# Designing a minibinder against aminoglycoside 6-adenylyltransferase

The target is aminoglycoside 6-adenylyltransferase from Staphylococcus aureus.

Target sequence: HNYTDFIDKDNVVDNNFSPDDSKYWLKEPYQKLFDECINEFYWVSTYVMKGLWRNQLLYAFDHLNICREMLLLMLAWDKGHLLDYKVNFGKNYKYLTNHMSKSEENNLISTYPTLNSSEIKKSLYKMIIFFDDITKSVSDKCDLIYDGKQYLEVKKYIGFDYIN

Starting minibinder sequence: MDRPLTDEEVTELFREALELHREAFPDDGFDPAAAQSLFRYMYDQNLKRGGNPSRSGVREFLFRFFGLD

Structure prediction before any mutation:
Amino acid sequence: HNYTDFIDKDNVVDNNFSPDDSKYWLKEPYQKLFDECINEFYWVSTYVMKGLWRNQLLYAFDHLNICREMLLLMLAWDKGHLLDYKVNFGKNYKYLTNHMSKSEENNLISTYPTLNSSEIKKSLYKMIIFFDDITKSVSDKCDLIYDGKQYLEVKKYIGFDYIN
Amino acid sequence: MDRPLTDEEVTELFREALELHREAFPDDGFDPAAAQSLFRYMYDQNLKRGGNPSRSGVREFLFRFFGLD
């Protein structure tokens, strides 16, 4: 968080003001909220794939962005744990990458496709892997139950894994 | 019929929805067995969150599951 300095021409007032932003801090996930994020991600991931199968490019892309919103929330929970959730990630998670390793940031950036079916599909597959990985991390850090079954079932449904 | 459906009745509605889906979207590339397995998992989770287990509720869930709406 940046300090706002006040400067008066006749006097310099150095006021290291740090507004209390605790009301904007991310809340630690509890089981129901965690489950809702997971369900939304995987439910919507099937809509992305249906859109691609049906040549509904804009529909697929819009739903990919919904999947990304759930991925960003899970990432925020993962990074928030290190800070005891005393952190403001900002509107639309604009500060989130400040808390990620370069490798993690690059992984996230790689999920932003050009607007075509092949790149949307590649992005979806990357997101599914990344989301499962981060969800396991949050599950461990926050003592939440994650069985990973929906991840496996969705991969079978969309033809991601060993069927191809 | 507002009563909760039995597992057998839910399975029958799934088969009906699958047939309708195959007629509407023959190019969807999923394996039917994988679809049934995914449906069962997501439907059970929906019930835990208070989803409507009646015939109309299951029909609505299936139409959304297959993207027929």

All structures here are computed, and each mutation's effect is inferred from a prediction of the complex rather than measured.

## 1. F61L/F66Y/G67S

F61L/F66Y/G67S leaves predicted binding about the same. In the binder's third helix, leucine at 61 lies against target W43 as phenylalanine did. Positions 66 and 67 hydrogen-bond to target R54 through the backbone, which the new residues can still do. S67 adds contact with target Y47 and binder F65 meets W43, without net benefit. The starting design remains the current lead.

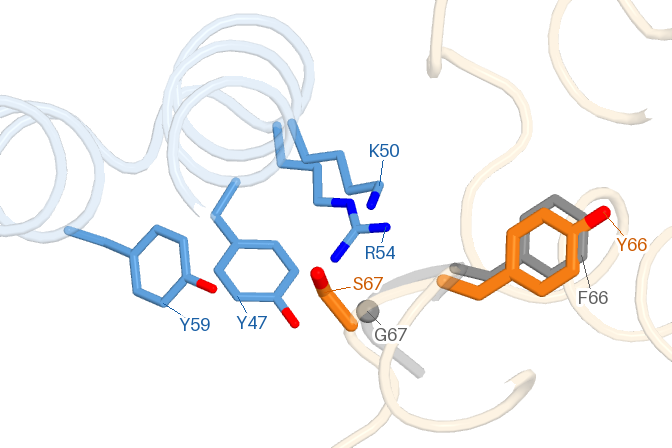
G67S and F66Y near target Y47, K50, R54 and Y59, with old side chains in gray, new ones in orange and target residues in blue. In every panel, a dashed line is a polar contact in that particular model; a bond that most other predictions lack is treated as absent in the text.

## 2. F65R

F65R is predicted to bind much more weakly. The arginine, in the third helix, keeps the backbone hydrogen bond to target K50, packs against target W43, and hydrogen-bonds to that residue's backbone and to target T46. However, it brings a positive charge close to K50, and binder D28 and G67 each lose a contact with target R54. Repulsion plausibly outweighs the new bonds, and F65 stays.

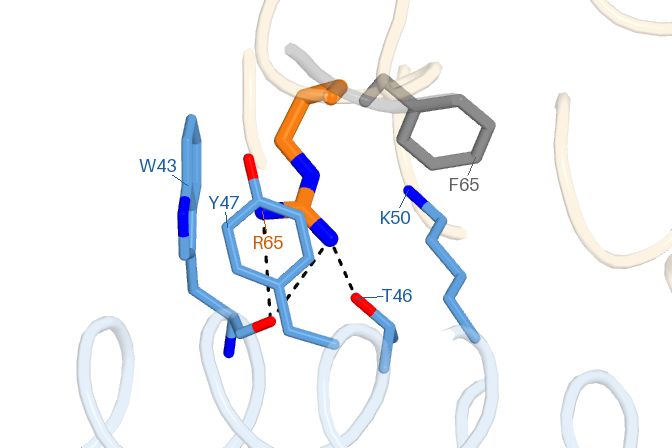
F65R with target W43, T46, Y47 and K50.

## 3. F30L/L38M/M42A

F30L/L38M/M42A is predicted to weaken binding greatly, and the model can no longer place the binder reliably. In the current lead, loop residue F30 rests on target W53 and Y157. From the second helix, L38 touches target E153, V154 and Y157, and M42 touches target Y42, W43 and Q150. Altering all three hydrophobic side chains may remove too much of the fit, but none can be singled out. All are discarded.

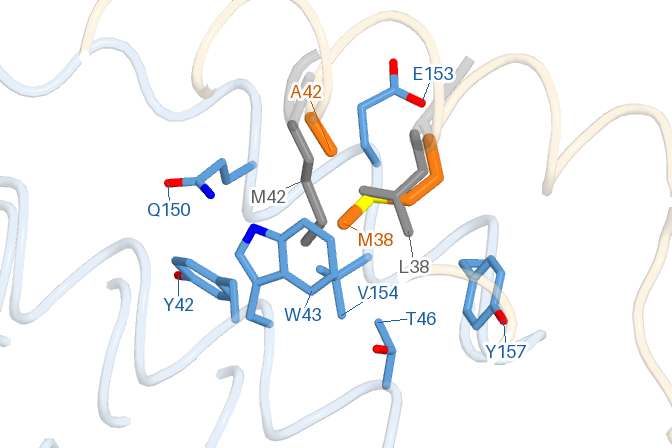
L38M and M42A with target Y42, W43, T46, Q150, E153, V154 and Y157.

## 4. F25H/F30H

With F25H/F30H, the binder is predicted to bind more tightly. Both loop positions keep their partners: H25 lies against target R54, and H30 against target W53 and Y157. Histidine preserves a flat ring while adding polarity, which may suit neighbors that have polar groups themselves. Elsewhere, binder Y41 gains contact with target E153, and binder F65 with target W43. The two mutations share the credit, and this design becomes the current lead.

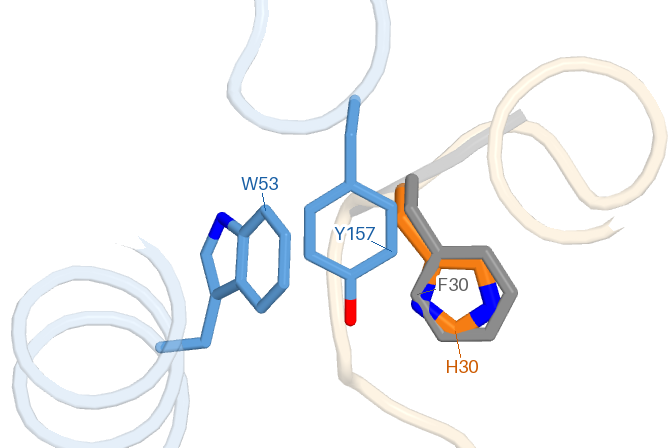
F30H with target W53 and Y157.

## 5. D28E

D28E is predicted to weaken binding sharply. Like the aspartate in this binder loop, glutamate packs against target W53 and R54 and forms a salt bridge with R54, so the local contacts do not explain the result. The extra methylene may shift the binder's seating, since binder Y41 and F65 lose the contacts gained in step 4. D28 is retained.

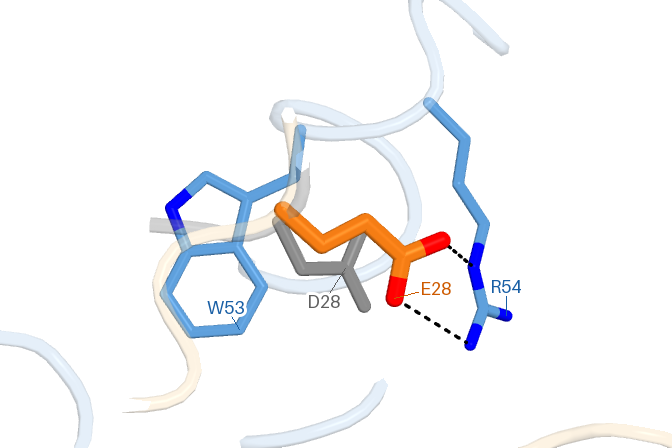
D28E with target W53 and R54.

## 6. L38F/M42K/Q45R

L38F/M42K/Q45R, all in the second helix, is predicted to bind more weakly. F38 reaches target W43 but gives up leucine's contact with target Y157. K42 trades packing on W43 for a hydrogen bond to target Q150, and R45 bonds to target N39, where glutamine only grazed target D147. Binder R64 and G67 also lose contacts with target W43 and R54, respectively. The new bonds may not repay the disturbed packing, and the current lead stands.

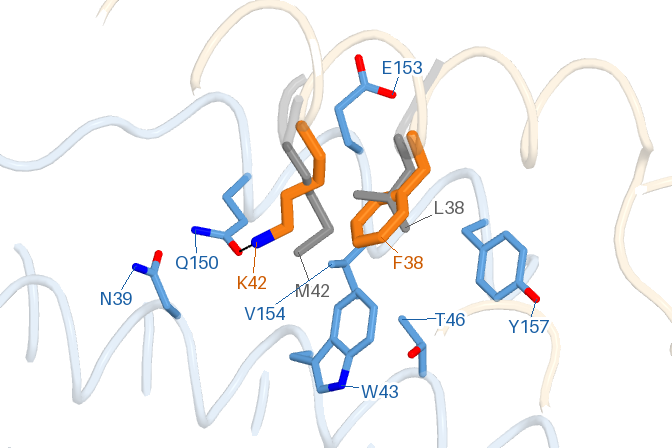
L38F and M42K with target N39, W43, T46, Q150, E153, V154 and Y157.

## 7. D28T

For D28T, the prediction is much weaker binding. Threonine still touches target W53 but, being neutral, cannot form the salt bridge with target R54, and it loses the packing there too. A new hydrogen bond from binder H30 to target Y157 does not compensate. Taken with step 5, this suggests that both the charge and the short reach of aspartate matter, so D28 stays.

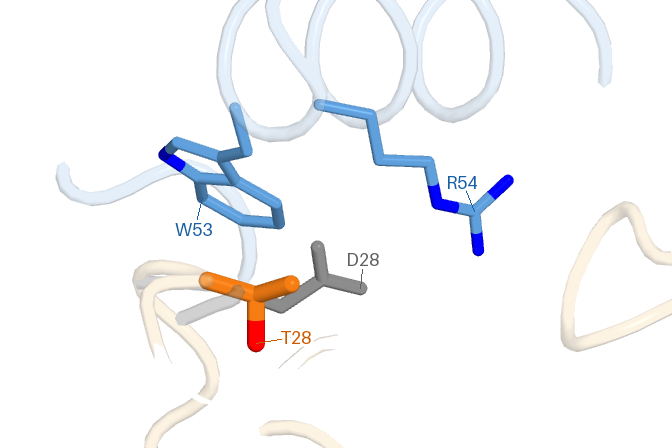
D28T with target W53 and R54.

## 8. Y41R/F61Y/F66L

Y41R/F61Y/F66L is predicted to bind far more weakly. In the second helix, R41 keeps tyrosine's contacts with target K149, Q150 and E153 and adds salt bridges to target D147 and E153, but it also sits near the positive K149. Y61 and L66 preserve the contacts of the residues they replace, while binder D28 stops packing against target R54. Repulsion or the loss of an aromatic ring could contribute, though this step cannot separate the causes. None of the three is kept.

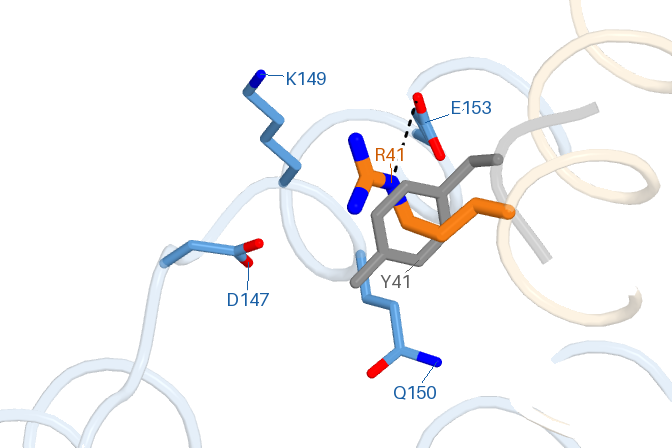
Y41R with target D147, K149, Q150 and E153.

## 9. D27E/A33E

D27E/A33E makes no clear difference to predicted binding. In the loop, the longer E27 reaches target R54, which aspartate did not steadily touch, but neighboring binder D28 loses its packing there. One contact may simply replace the other. Position 33, in the second helix, has no lasting target contact before or after. The current lead is unchanged.

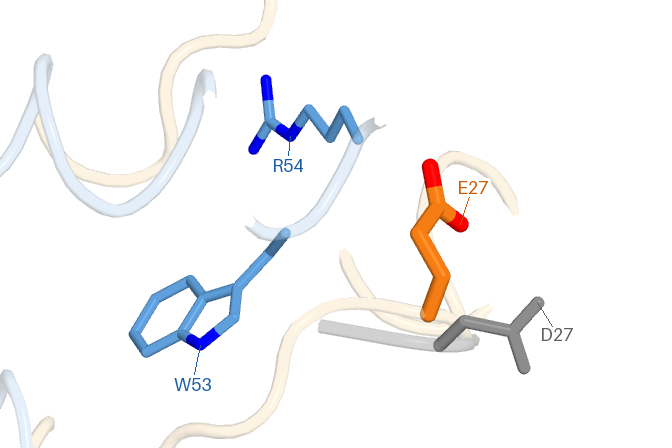
D27E with target W53 and R54.

## 10. L38R

L38R is predicted to weaken binding severely, leaving no dependable model of the complex. The binder's leucine fits against target V154, Y157 and E153, a largely nonpolar site despite the glutamate. A long, charged arginine is probably hard to accommodate there, even with an opposite charge nearby. L38 remains.

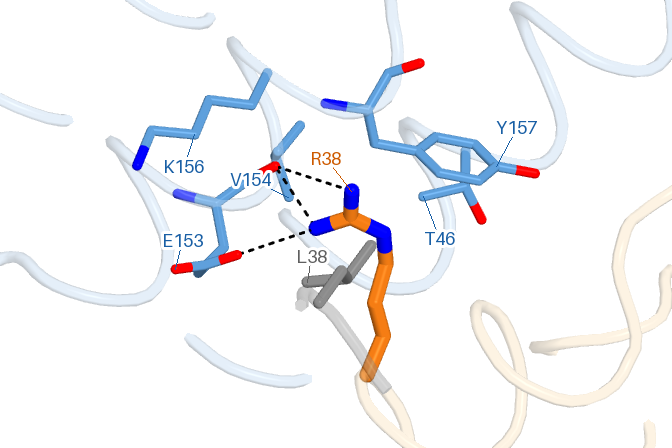
L38R with target T46, E153, V154, K156 and Y157.

## 11. H30N/R49L/G67E

H30N/R49L/G67E is predicted to bind more weakly. N30 still touches target W53 and Y157 but has no ring to lay against them. L49 meets target K32 and E36, whereas the current lead's arginine only brushes target D35 and N39. Near the binder's C-terminus, E67 packs against target Y47 and Y59 and hydrogen-bonds to Y59, but loses the backbone bond to target R54. Either the lost ring or the lost bond could matter, and the set is dropped.

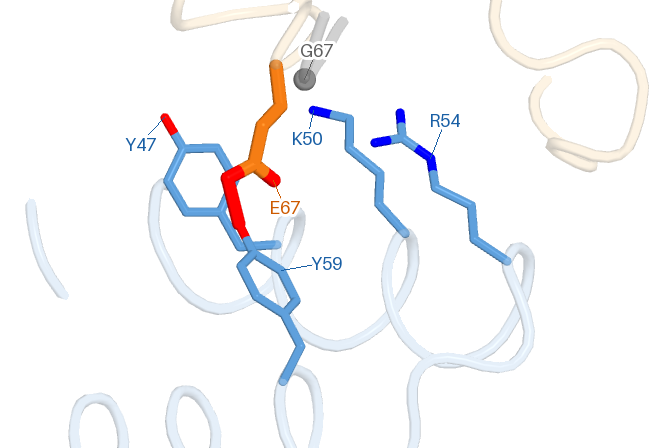
G67E with target Y47, K50, R54 and Y59.

## 12. D27E/M42Q/G67D

D27E/M42Q/G67D is predicted to strengthen binding. E27 again reaches target R54. Q42 keeps methionine's packing on target W43, and its amide adds a hydrogen bond to target Q150. D67 retains glycine's backbone bond to R54 while adding a salt bridge to it, a hydrogen bond to target Y59, and packing against target Y47 and K50. Binder H30 also bonds to target Y157.

A short acid seems well suited to the basic patch around K50 and R54, although no mutation here is tested alone. All three enter the current lead.

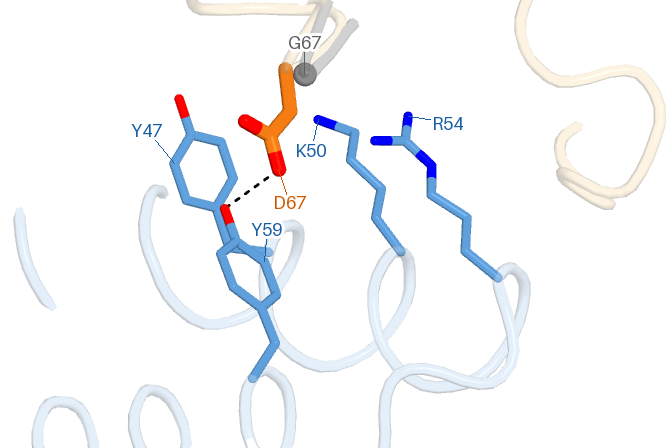
G67D with target Y47, K50, R54 and Y59.

## 13. H25Q

H25Q is predicted to weaken binding. Glutamine still lies against target R54, but the hydrogen bond between binder Q42 and target Q150 disappears. A flat ring may rest against arginine's planar guanidinium group better than a flexible amide does, helping to hold the binder in place. H25 is kept.

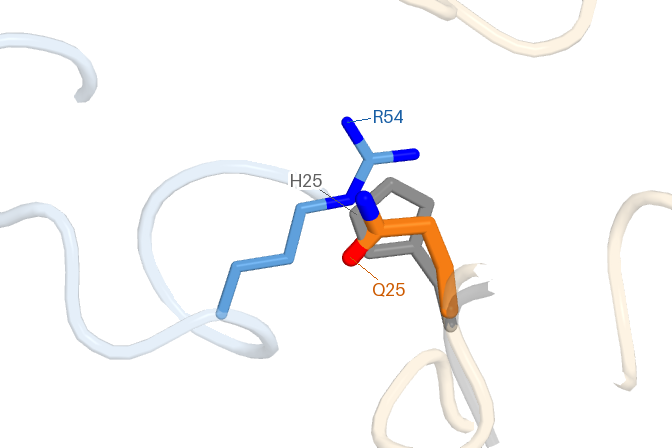
H25Q with target R54.

## 14. F61Y/R64K/F65P

With F61Y/R64K/F65P in the third helix, predicted binding is much weaker. Y61 still meets target W43, but K64 barely reaches target Y47, losing arginine's backbone bond to it and its packing on W43. P65 keeps phenylalanine's contacts and adds Y47, yet proline lacks the amide hydrogen that a helix needs. Local distortion would fit the loss of binder F66's bond to target R54 and of binder D67's packing on Y47, though proline's share is not isolated. The current lead stands.

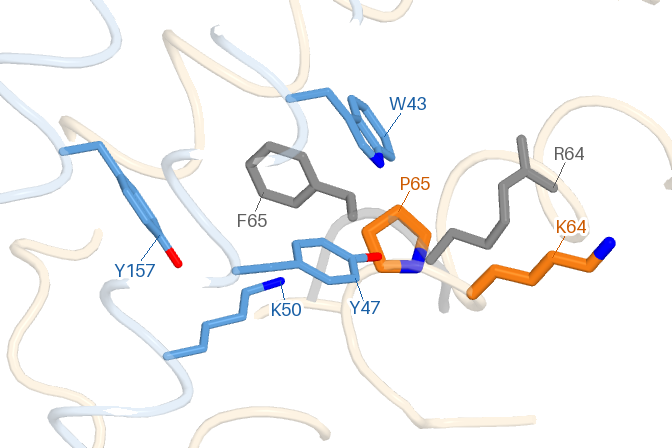
F65P and R64K with target W43, Y47, K50 and Y157.

## 15. H25D/R64K

H25D/R64K is predicted to bind more weakly. D25 keeps the contact with target R54 and adds a salt bridge, while K64 this time preserves arginine's contacts with target W43 and Y47. As in step 13, replacing the ring at 25 coincides with losing the bond from binder Q42 to target Q150. Another acid beside R54 is therefore no guarantee of improvement, although the lysine may also contribute. Neither mutation is carried forward.

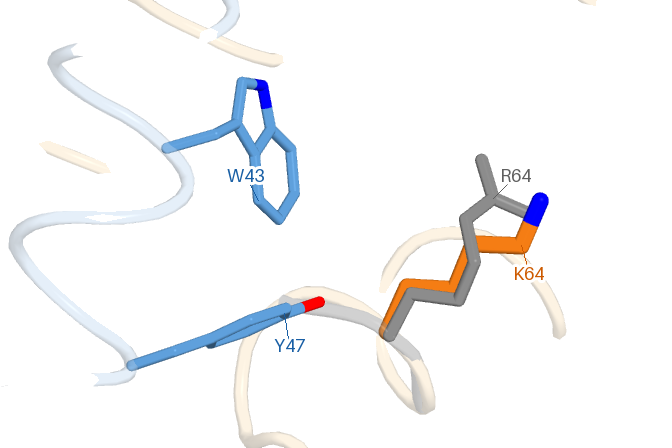
R64K with target W43 and Y47.

## 16. D28A

D28A is predicted to weaken binding. Alanine keeps contact with target W53 but loses both the packing and the salt bridge with target R54. Binder H21 picks up a hydrogen bond to R54, while binder E27, Q42 and F65 each lose a contact. The penalty is milder than for glutamate or threonine, but those were tested in an earlier design. Aspartate again appears the best fit and stays.

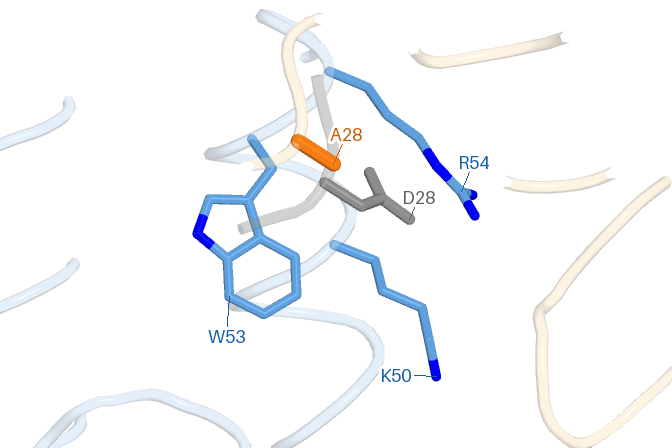
D28A with target K50, W53 and R54.

## 17. L38I

L38I is predicted to bind much more weakly. Isoleucine keeps leucine's contacts with target E153, V154 and Y157 and adds target W43. Around it, however, binder H30, S37 and Q42 lose their hydrogen bonds to target Y157, E153 and Q150, respectively, with Q42 turning to target N39. Branching closer to the backbone may change how the second helix sits, which suggests that shape matters as well as hydrophobicity. L38 is retained.

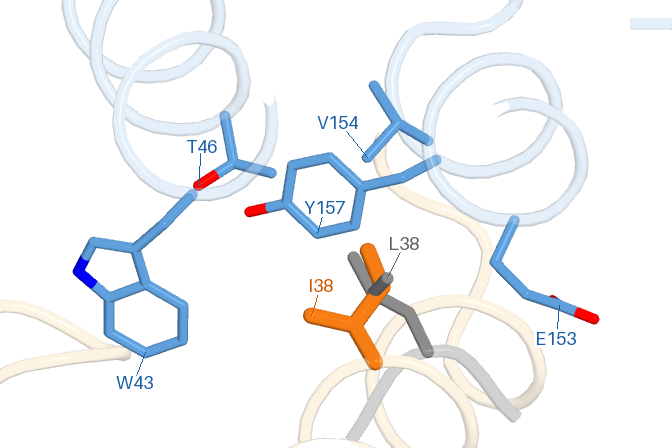
L38I with target W43, T46, E153, V154 and Y157.

## 18. A34S

A34S leaves predicted binding essentially unchanged. Early in the second helix, serine touches target K156 just as alanine does, and its hydroxyl gains no hydrogen bond to the target. Either small side chain seems acceptable, and the current lead keeps alanine.

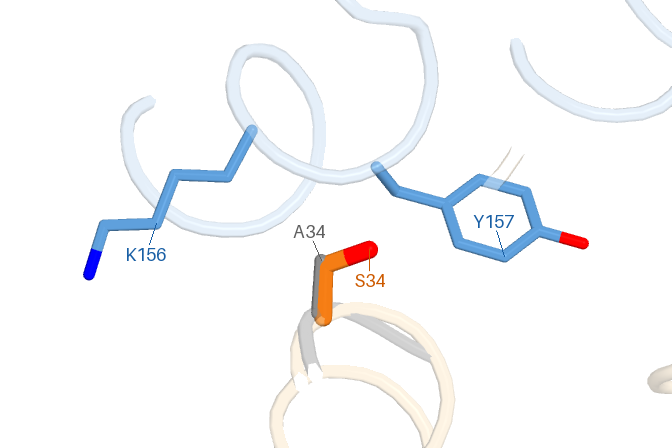
A34S with target K156 and Y157.

## 19. H21N

H21N is predicted to bind more tightly. This position in the binder's first helix only grazes target R54, whether it holds histidine or asparagine, so the contacts offer no explanation for the gain. The mutation is carried forward.

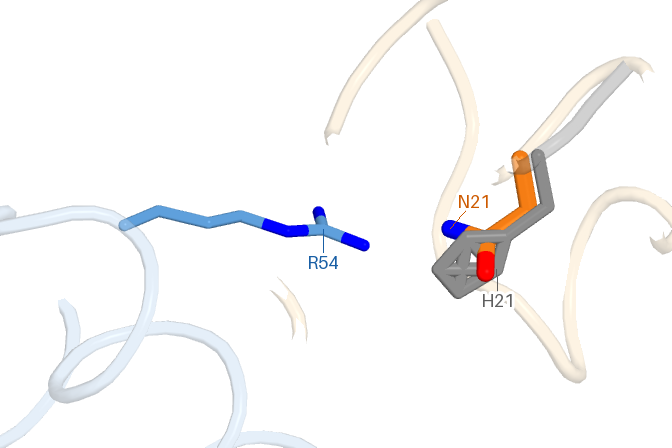
H21N with target R54.

## What this target wants from a binder

The best design carries H21N/F25H/D27E/F30H/M42Q/G67D. It has a confidently modelled interface and is predicted to bind much more tightly than the starting design.

Final sequence: MDRPLTDEEVTELFREALELNREAHPEDGHDPAAAQSLFRYQYDQNLKRGGNPSRSGVREFLFRFFDLD

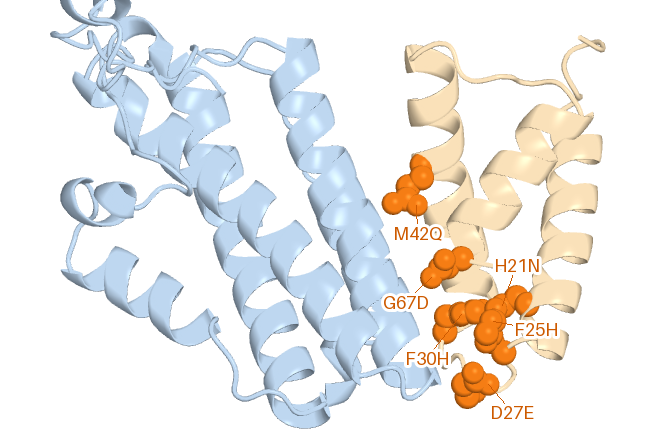
The final complex, with the target in pale blue, the binder in pale orange and side chains that differ from the start as orange spheres.

Around target W53 and R54, the predictions favor aspartate at binder position 28, with histidine rings at 25 and 30. A second aspartate at 67 pairs with R54 and hydrogen-bonds to target Y59, though it was tested only alongside E27 and Q42. Asparagine is preferred to histidine at 21, for reasons that remain unclear.

In the binder's second helix, the predictions favor leucine at 38, against target E153, V154 and Y157. Beside it, S37 bonds to E153, Y41 lies along target K149 and Q150, and Q42 combines packing on target W43 with a bond to Q150. The third helix covers W43 with F61, R64 and F65, and its backbone bonds to target Y47, K50 and R54. Positions 34, 61 and 66 appear to tolerate some conservative changes.

The predictions argue against replacing binder D28 or L38, even with close relatives such as glutamate and isoleucine, and against removing the ring at 25. They also disfavor arginine at 65, beside target K50, and less certainly arginine at 41 or proline at 65. Added salt bridges and hydrogen bonds often accompany weaker predicted binding here, so each should be weighed against what it displaces.